# Nanobody design review: a STAS/SEC14 domain target

Target, a STAS/SEC14 domain-containing protein from an Anaerolineae bacterium: MTNDPMTAPTRTVIVKAGYRRERLPGNILIMRLLDSQRESLDAWYEDCCKCMSAWRPGRRLRYLHDIRHAEYITPYATERVIRVLAKMRQLPVTDGRGAILLQTPALGSVLGTFFKRRTYANWQVQFFNDEHEAIRWLEW

Starting nanobody (VHH): QVQLQESGGGLVQPGGSLRLSCAASGDISRFDMMGWYRQSPGKQRELVATIISDDNTYHVYSVKGRFTISRENAKNAWYLQMNSLKPEDTGVYYCHALDGDLRQSWGQGTQVTVSS

Computed backbone of the complex, before any changes:
């Protein structure tokens, strides 16, 4: 019963500034930004780097980035995202999915086209406005 | 490295219009993303609008319906048409581009002042 993804509690919580990280069954990592403050973005960036450094060949990756409260785009935020993308390009991931959870559909459309599926080593990136749908997609 | 230069800023009354231009020193078809940021007094620089290689656009809520981003690859330029200007639109406007190698380019900024 405790191993059932539908009934298992959220595991491991990181709490630093406005950044929260949760873990769901199936090794799905939920990375929540509660604001766009620099300390929160730095905590998010550091955790992304840590997770990517811990990855080993043959393992799938399932990330949910919740930015519903962090859609205020600044050069600082952009630079942090660019650094994460540069690191993703260096990983030989063969089974990766990144869900981005946001409120504004037009922003999702622009970012979705920018990421262009299959640009980053078999990563699939999709945008969602509903967390349940995002998690369901990540379970595949 | 591609150089970016803004033009078209100035002083305008509320309700007026301005068209900003960003001229690039090289071929803009290499950019994945082109945009405009602004820095209002007392605030950090923030995205205003962006256009990507397939001509999809995004405008922040505060300017949606009033501002329009567009581009002309043949002229190596993109634009921000700003209509129905308000005092809160006052600030320094910067053009920005991101290429496929994740390299960023910034202009030096042009002042827009909407007098009350």
């Amino acid at each position: 019963m405790t191993n059932d993804p539908m009934t298992a509690p959220t595991r491991t919580v990181i709490v630093k500034a406005g950044y929260r990280r949760e873990r769901l069954p199936g090794n799905i990592l939920i990375m929540r930004l509660l604001d766009s403050q620099r300390e929160s973005l730095d905590a998010w960036y550091e955790d992304c780097c840590k997770c990517m450094s811990a990855w080993r060949p043959g393992r799938r990756l399932r990330y949910l980035h919740d930015i519903r409260h962090a859609e205020y785009i600044t050069p600082y935020a952009t630079e942090r995202v660019i650094r994460v993308l540069a690191k993703m390009r260096q990983l030989p991931v063969t089974d990766g999915r990144g869900a981005i959870l946001l409120q504004t559909p037009a922003l999702g459309s622009v970012l979705g086209t920018f990421f262009k599926r299959r640009t980053y080593a078999n990563w699939q990136v999709q945008f969602f406005n509903d967390e349940h749908e995002a998690i369901r997609w990540l379970e595949w | 490295q591609v150089q970016l230069q803004e033009s078209g800023g100035g002083l305008v009354q509320p309700g007026g219009s301005l068209r900003l231009s960003c001229a690039a020193s090289g071929d803009i078809s290499r950019f994945d993303m082109m945009g405009w940021y602004r820095q209002s007094p007392g605030k950090q620089r923030e995205l205003v609008a962006t256009i990507i290689s397939d001509d999809n656009t995004y405008h922040v809520y505060s300017v949606k319906g009033r501002f329009t981003i567009s581009r002309e690859n043949a002229k190596n330029a993109w634009y921000l048409q700003m209509n129905s200007l308000k005092p809160e639109d006052t600030g320094v406007y910067y053009c920005h581009a991101l290429d496929g190698d994740l390299r960023q380019s910034w202009g030096q900024g042009t002042q827009v002042t909407v007098s009350s």

The site spans two largely helical stretches of the target, roughly E71 to R89 and T104 to Y120. The nanobody's framework meets target Y72 to T78, while CDR3 lies against the helix carrying target I82 and R89. CDR1 and CDR2 cover the helix carrying target V110, T113 and F114. Numbering is sequential along each chain and follows no antibody scheme.

All structures and binding outcomes here are computed, not measured. Each design is compared with the parent sequence, the best so far, and only improvements carry forward.

## 1. T50S

Binder T50, in CDR2, only grazes target V110. T50S is expected to lower affinity for the target. Serine keeps the same marginal contact, so the contacts do not explain the loss, though threonine's methyl group may help support neighboring side chains.

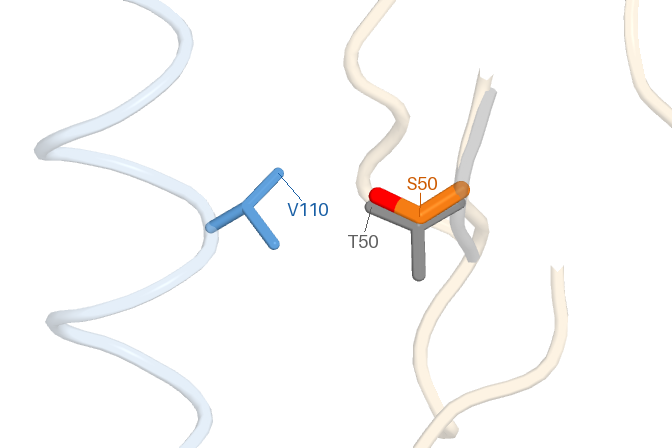
T50S beside target V110, with the old side chain gray, the new one orange and the target's residues blue. Only one of the repeated predictions is pictured each time, with dashes for its possible hydrogen bonds; the text goes by what most predictions agree on, which may be fewer bonds.

## 2. D54L

Binder D54, in CDR2, hydrogen-bonds to target T113. With D54L, the binder is predicted to bind much less strongly. Leucine finds no steady partner, although contacts appear elsewhere, including binder I52 against target F114. The likely cost is trading a hydrogen bond for a nonpolar side chain with nowhere to settle.

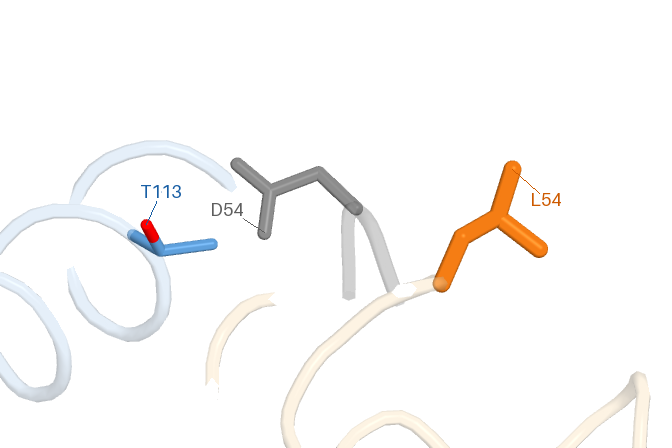
D54L with target T113.

## 3. L102P

Binder L102, in CDR3, nestles against target I82, L85, A86 and R89. The predicted verdict on L102P is a large setback. Proline touches target I82 and R118 instead. The hydrogen bonds from binder Y37 to target T78 and from the binder G100 backbone to target R89 disappear, as does binder D32's contact with target F114. Proline probably cannot fill leucine's place and may also distort the loop.

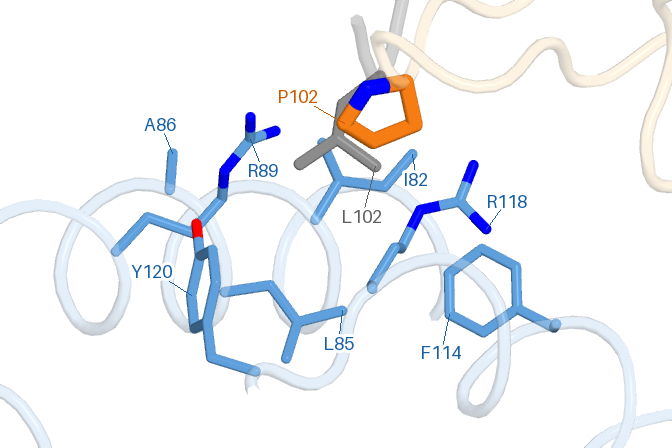
L102P among target residues including I82, L85, A86 and R89.

## 4. Y58V

Binder Y58, in CDR2, lies across target A106, L107 and V110. Y58V is roughly binding-neutral in the model. Valine makes no lasting contact, and CDR3 loses its contacts with target R89. However, binder T50 now meets target V110, binder I52 meets target F114, and binder D54 forms a salt bridge with target K116. These gains may offset the losses.

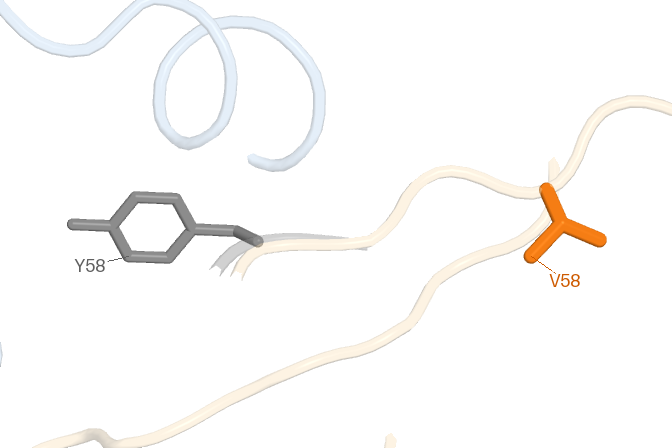
Y58V, with the old binder laid onto the new pose and no target residue near enough to draw.

## 5. M33V and D101W

Binder M33, in CDR1, rests on target F114, while binder D101, in CDR3, just brushes target R89. Together, M33V and D101W are expected to lower affinity sharply. The model cannot place this binder reliably, so there are no new contacts to interpret. Valine may be too short or tryptophan too bulky, but neither mutation can be blamed separately.

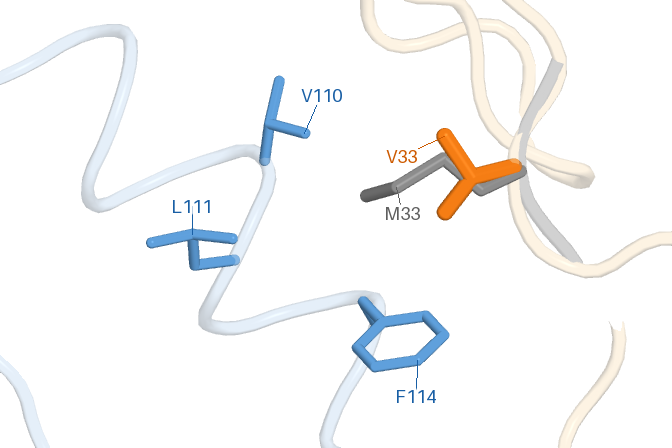
M33V, with the variant laid onto the parent's pose beside target V110, L111 and F114.

## 6. Y58D and Q104E

Binder Y58 covers target A106, L107 and V110, and binder Q104, in CDR3, touches target I82. With Y58D and Q104E, the binder is predicted to bind about as strongly as the parent sequence. The aspartate has no stable partner, and the glutamate only skims target T78. As with Y58V, CDR3 lets go of target R89 while binder T50 and I52 gain contacts, which may again compensate.

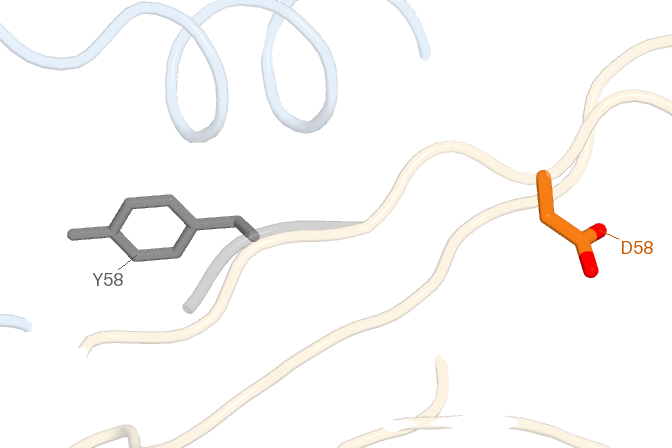
Y58D, with the old binder superimposed on the new pose and no target residue within drawing range.

## 7. L102Q

Binder L102 occupies the patch formed by target I82, L85, A86 and R89. In summary, L102Q is a large predicted setback. Glutamine touches target I82 and R118, and the hydrogen bonds to target T78 and R89 are lost. Since glutamine lacks proline's backbone constraint, lost nonpolar packing is the likelier common cause.

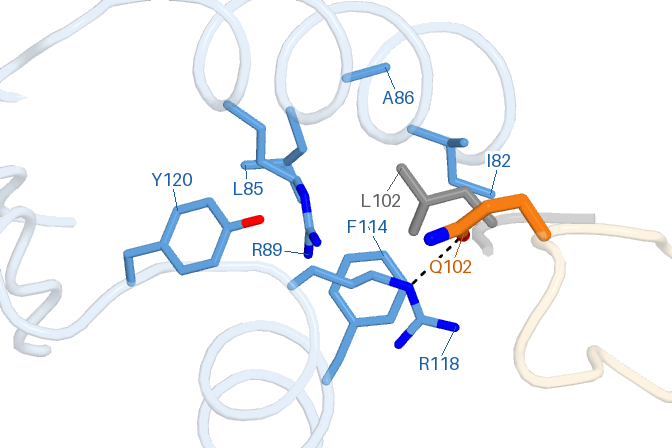
L102Q with target residues including I82, L85, R89 and R118.

## 8. L102R

This mutation puts a positive charge where binder L102 meets target I82, L85, A86 and R89. L102R is a heavy loss for predicted binding. Arginine touches target I82 and R118, and the same hydrogen bonds disappear. Its charge sits near target R89 and R118, so repulsion probably adds to the packing penalty.

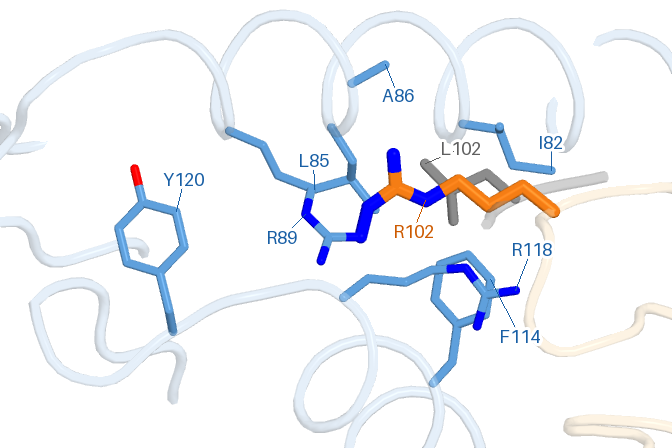
L102R with target I82, R89, R118 and their neighbors.

## 9. L102D

Here a short, negative side chain replaces binder L102 against the same target patch. L102D is expected to leave affinity essentially intact. Aspartate keeps the contact with target I82 and forms salt bridges with target R89 and R118. The hydrogen bonds to target T78 and R89 vanish here too, so charge pairing plausibly repays a cost that proline, glutamine and arginine cannot. The parent sequence keeps leucine.

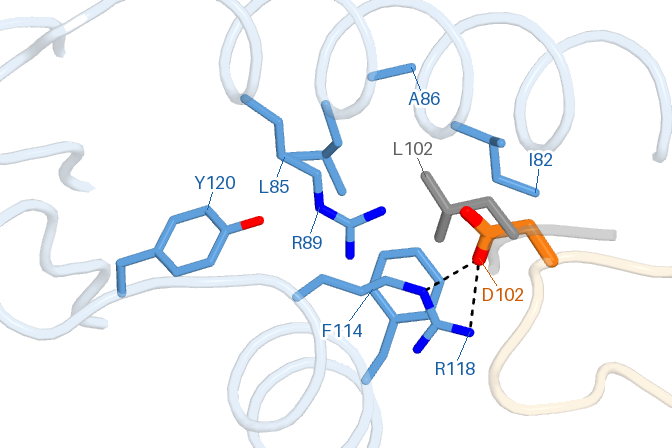
L102D amid target residues including I82, A86, R89 and R118.

## 10. D32W

Binder D32, in CDR1, sits against target F114. Given D32W, the binder is predicted to bind far more weakly. Tryptophan touches target F114 and R118, while binder L102 loses contact with target L85. These changes hardly explain so large a drop, though giving up a negative charge beside a basic stretch of the target may contribute.

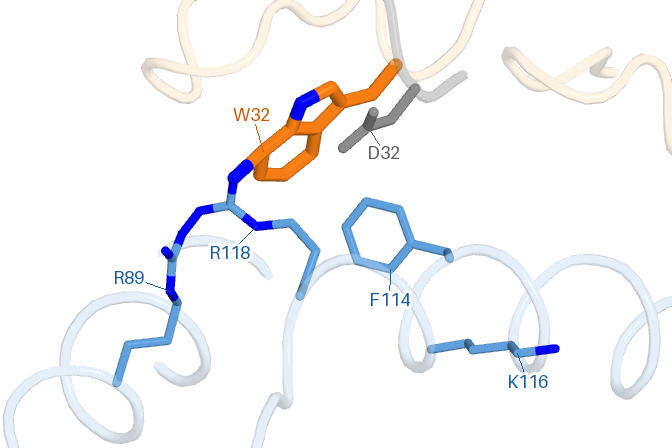
D32W with target R89, F114, K116 and R118.

## 11. Y58L

Leucine replaces the aromatic binder Y58, which contacts target A106, L107 and V110. The computed result for Y58L is a major setback. No dependable bound arrangement emerges. Valine is tolerated here, as is aspartate alongside Q104E, so loss of the ring is not a sufficient explanation and the cause remains unclear.

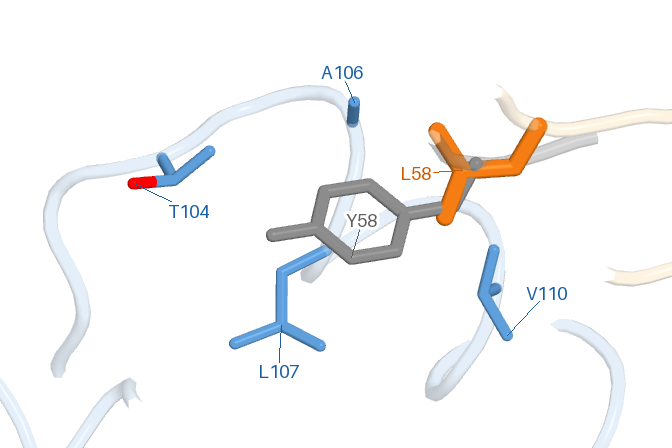
Y58L with target T104, A106, L107 and V110.

## 12. L98I and D101Q

In CDR3, binder L98 contacts target I82 and F114, and binder D101 scarcely reaches target R89. L98I with D101Q is a gain for predicted binding, and both mutations enter the parent sequence. Isoleucine keeps the same partners, while glutamine has no persistent target contact. A better fit or the removal of a charge could be responsible, but the contacts do not settle this and neither mutation is tested alone.

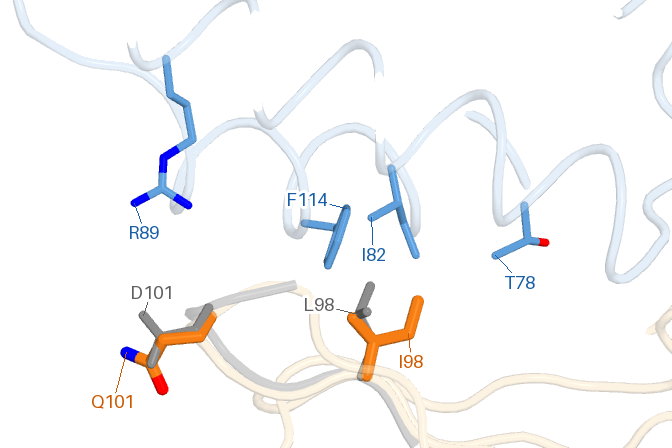
L98I and D101Q with target T78, I82, R89 and F114.

## 13. M33F

Binder M33 leans on target F114. M33F is expected to raise affinity for the target, and it carries forward. Phenylalanine keeps that contact, binder L102 takes over from binder I98 against target F114, and binder Y58 reaches target T104. A rigid aromatic ring probably fits this nonpolar surface more snugly than flexible methionine.

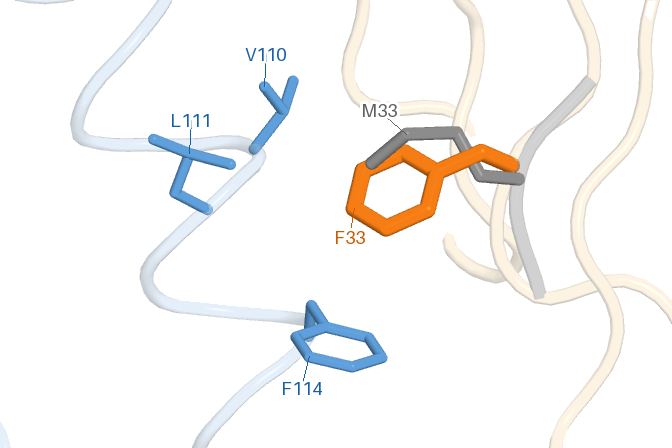
M33F with target V110, L111 and F114.

## 14. N56L

Binder N56, in CDR2, lightly touches target S109 and V110. With N56L, the binder is predicted to bind about as strongly, so asparagine stays. Leucine settles against target T113, but binder Y58 loses target V110, and binder L102 loses target I82 and F114. The local gain and the more distant losses appear to cancel.

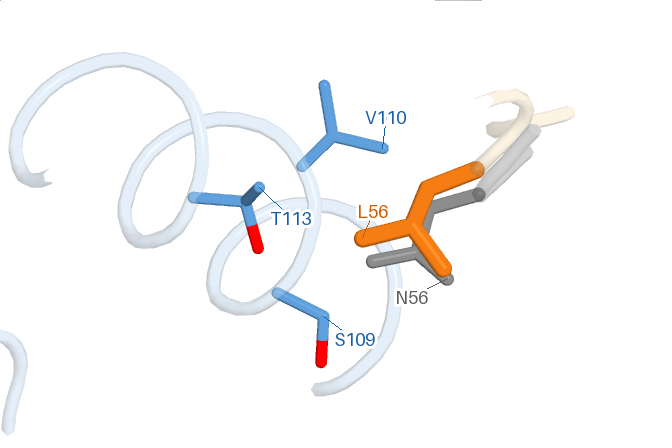
N56L with target S109, V110 and T113.

## 15. I52T

Binder I52, in CDR2, contacts target V110 and T113. The predicted verdict on I52T is an improvement, and it is kept. Threonine retains both partners, and binder N56 now rests against target S109. A smaller, more polar side chain may let CDR2 sit more closely on this partly polar helix face.

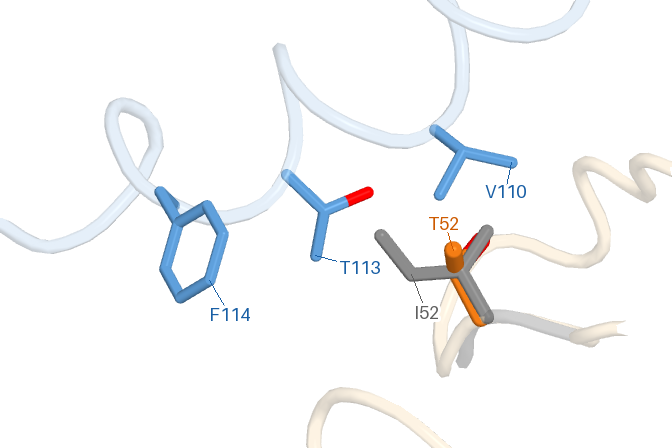
I52T with target V110, T113 and F114.

## The best design and what this target wants

The best design combines M33F, I52T, L98I and D101Q, and is predicted to bind far more strongly than the starting nanobody.

Final sequence: QVQLQESGGGLVQPGGSLRLSCAASGDISRFDFMGWYRQSPGKQRELVATITSDDNTYHVYSVKGRFTISRENAKNAWYLQMNSLKPEDTGVYYCHAIDGQLRQSWGQGTQVTVSS

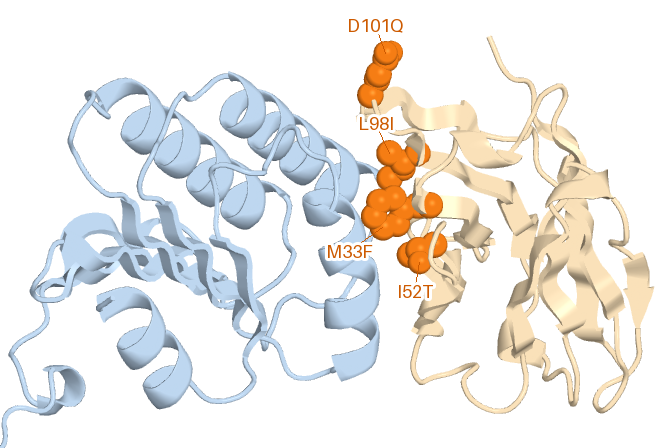
The final complex, with the target pale blue, the binder pale orange and the side chains that differ from the start as orange spheres.

The predictions favor a nonpolar center over target I82, V110 and F114. On the binder, that means phenylalanine at 33, leucine at 102 and isoleucine at 98, the last supported only in combination with glutamine at 101. Beside this center, threonine is preferred to isoleucine at binder 52.

At the rim, the models favor acidic side chains. In the final complex, binder D32 pairs with target R117, while binder D54 pairs with target K116 and hydrogen-bonds to target T113.

The framework also carries the interface, although no design varies it. Binder Y37, R45 and W106 surround target P75, binder E46 touches target Y72, and binder L47 shares a backbone hydrogen bond with target I73.

Binder position 56 tolerates leucine, position 102 tolerates aspartate, and position 58 accepts some substitutions, all without predicted gain. The predictions argue against tryptophan at binder 32, serine at 50, leucine at 54 or 58, the M33V and D101W pair, and proline, glutamine or arginine at 102.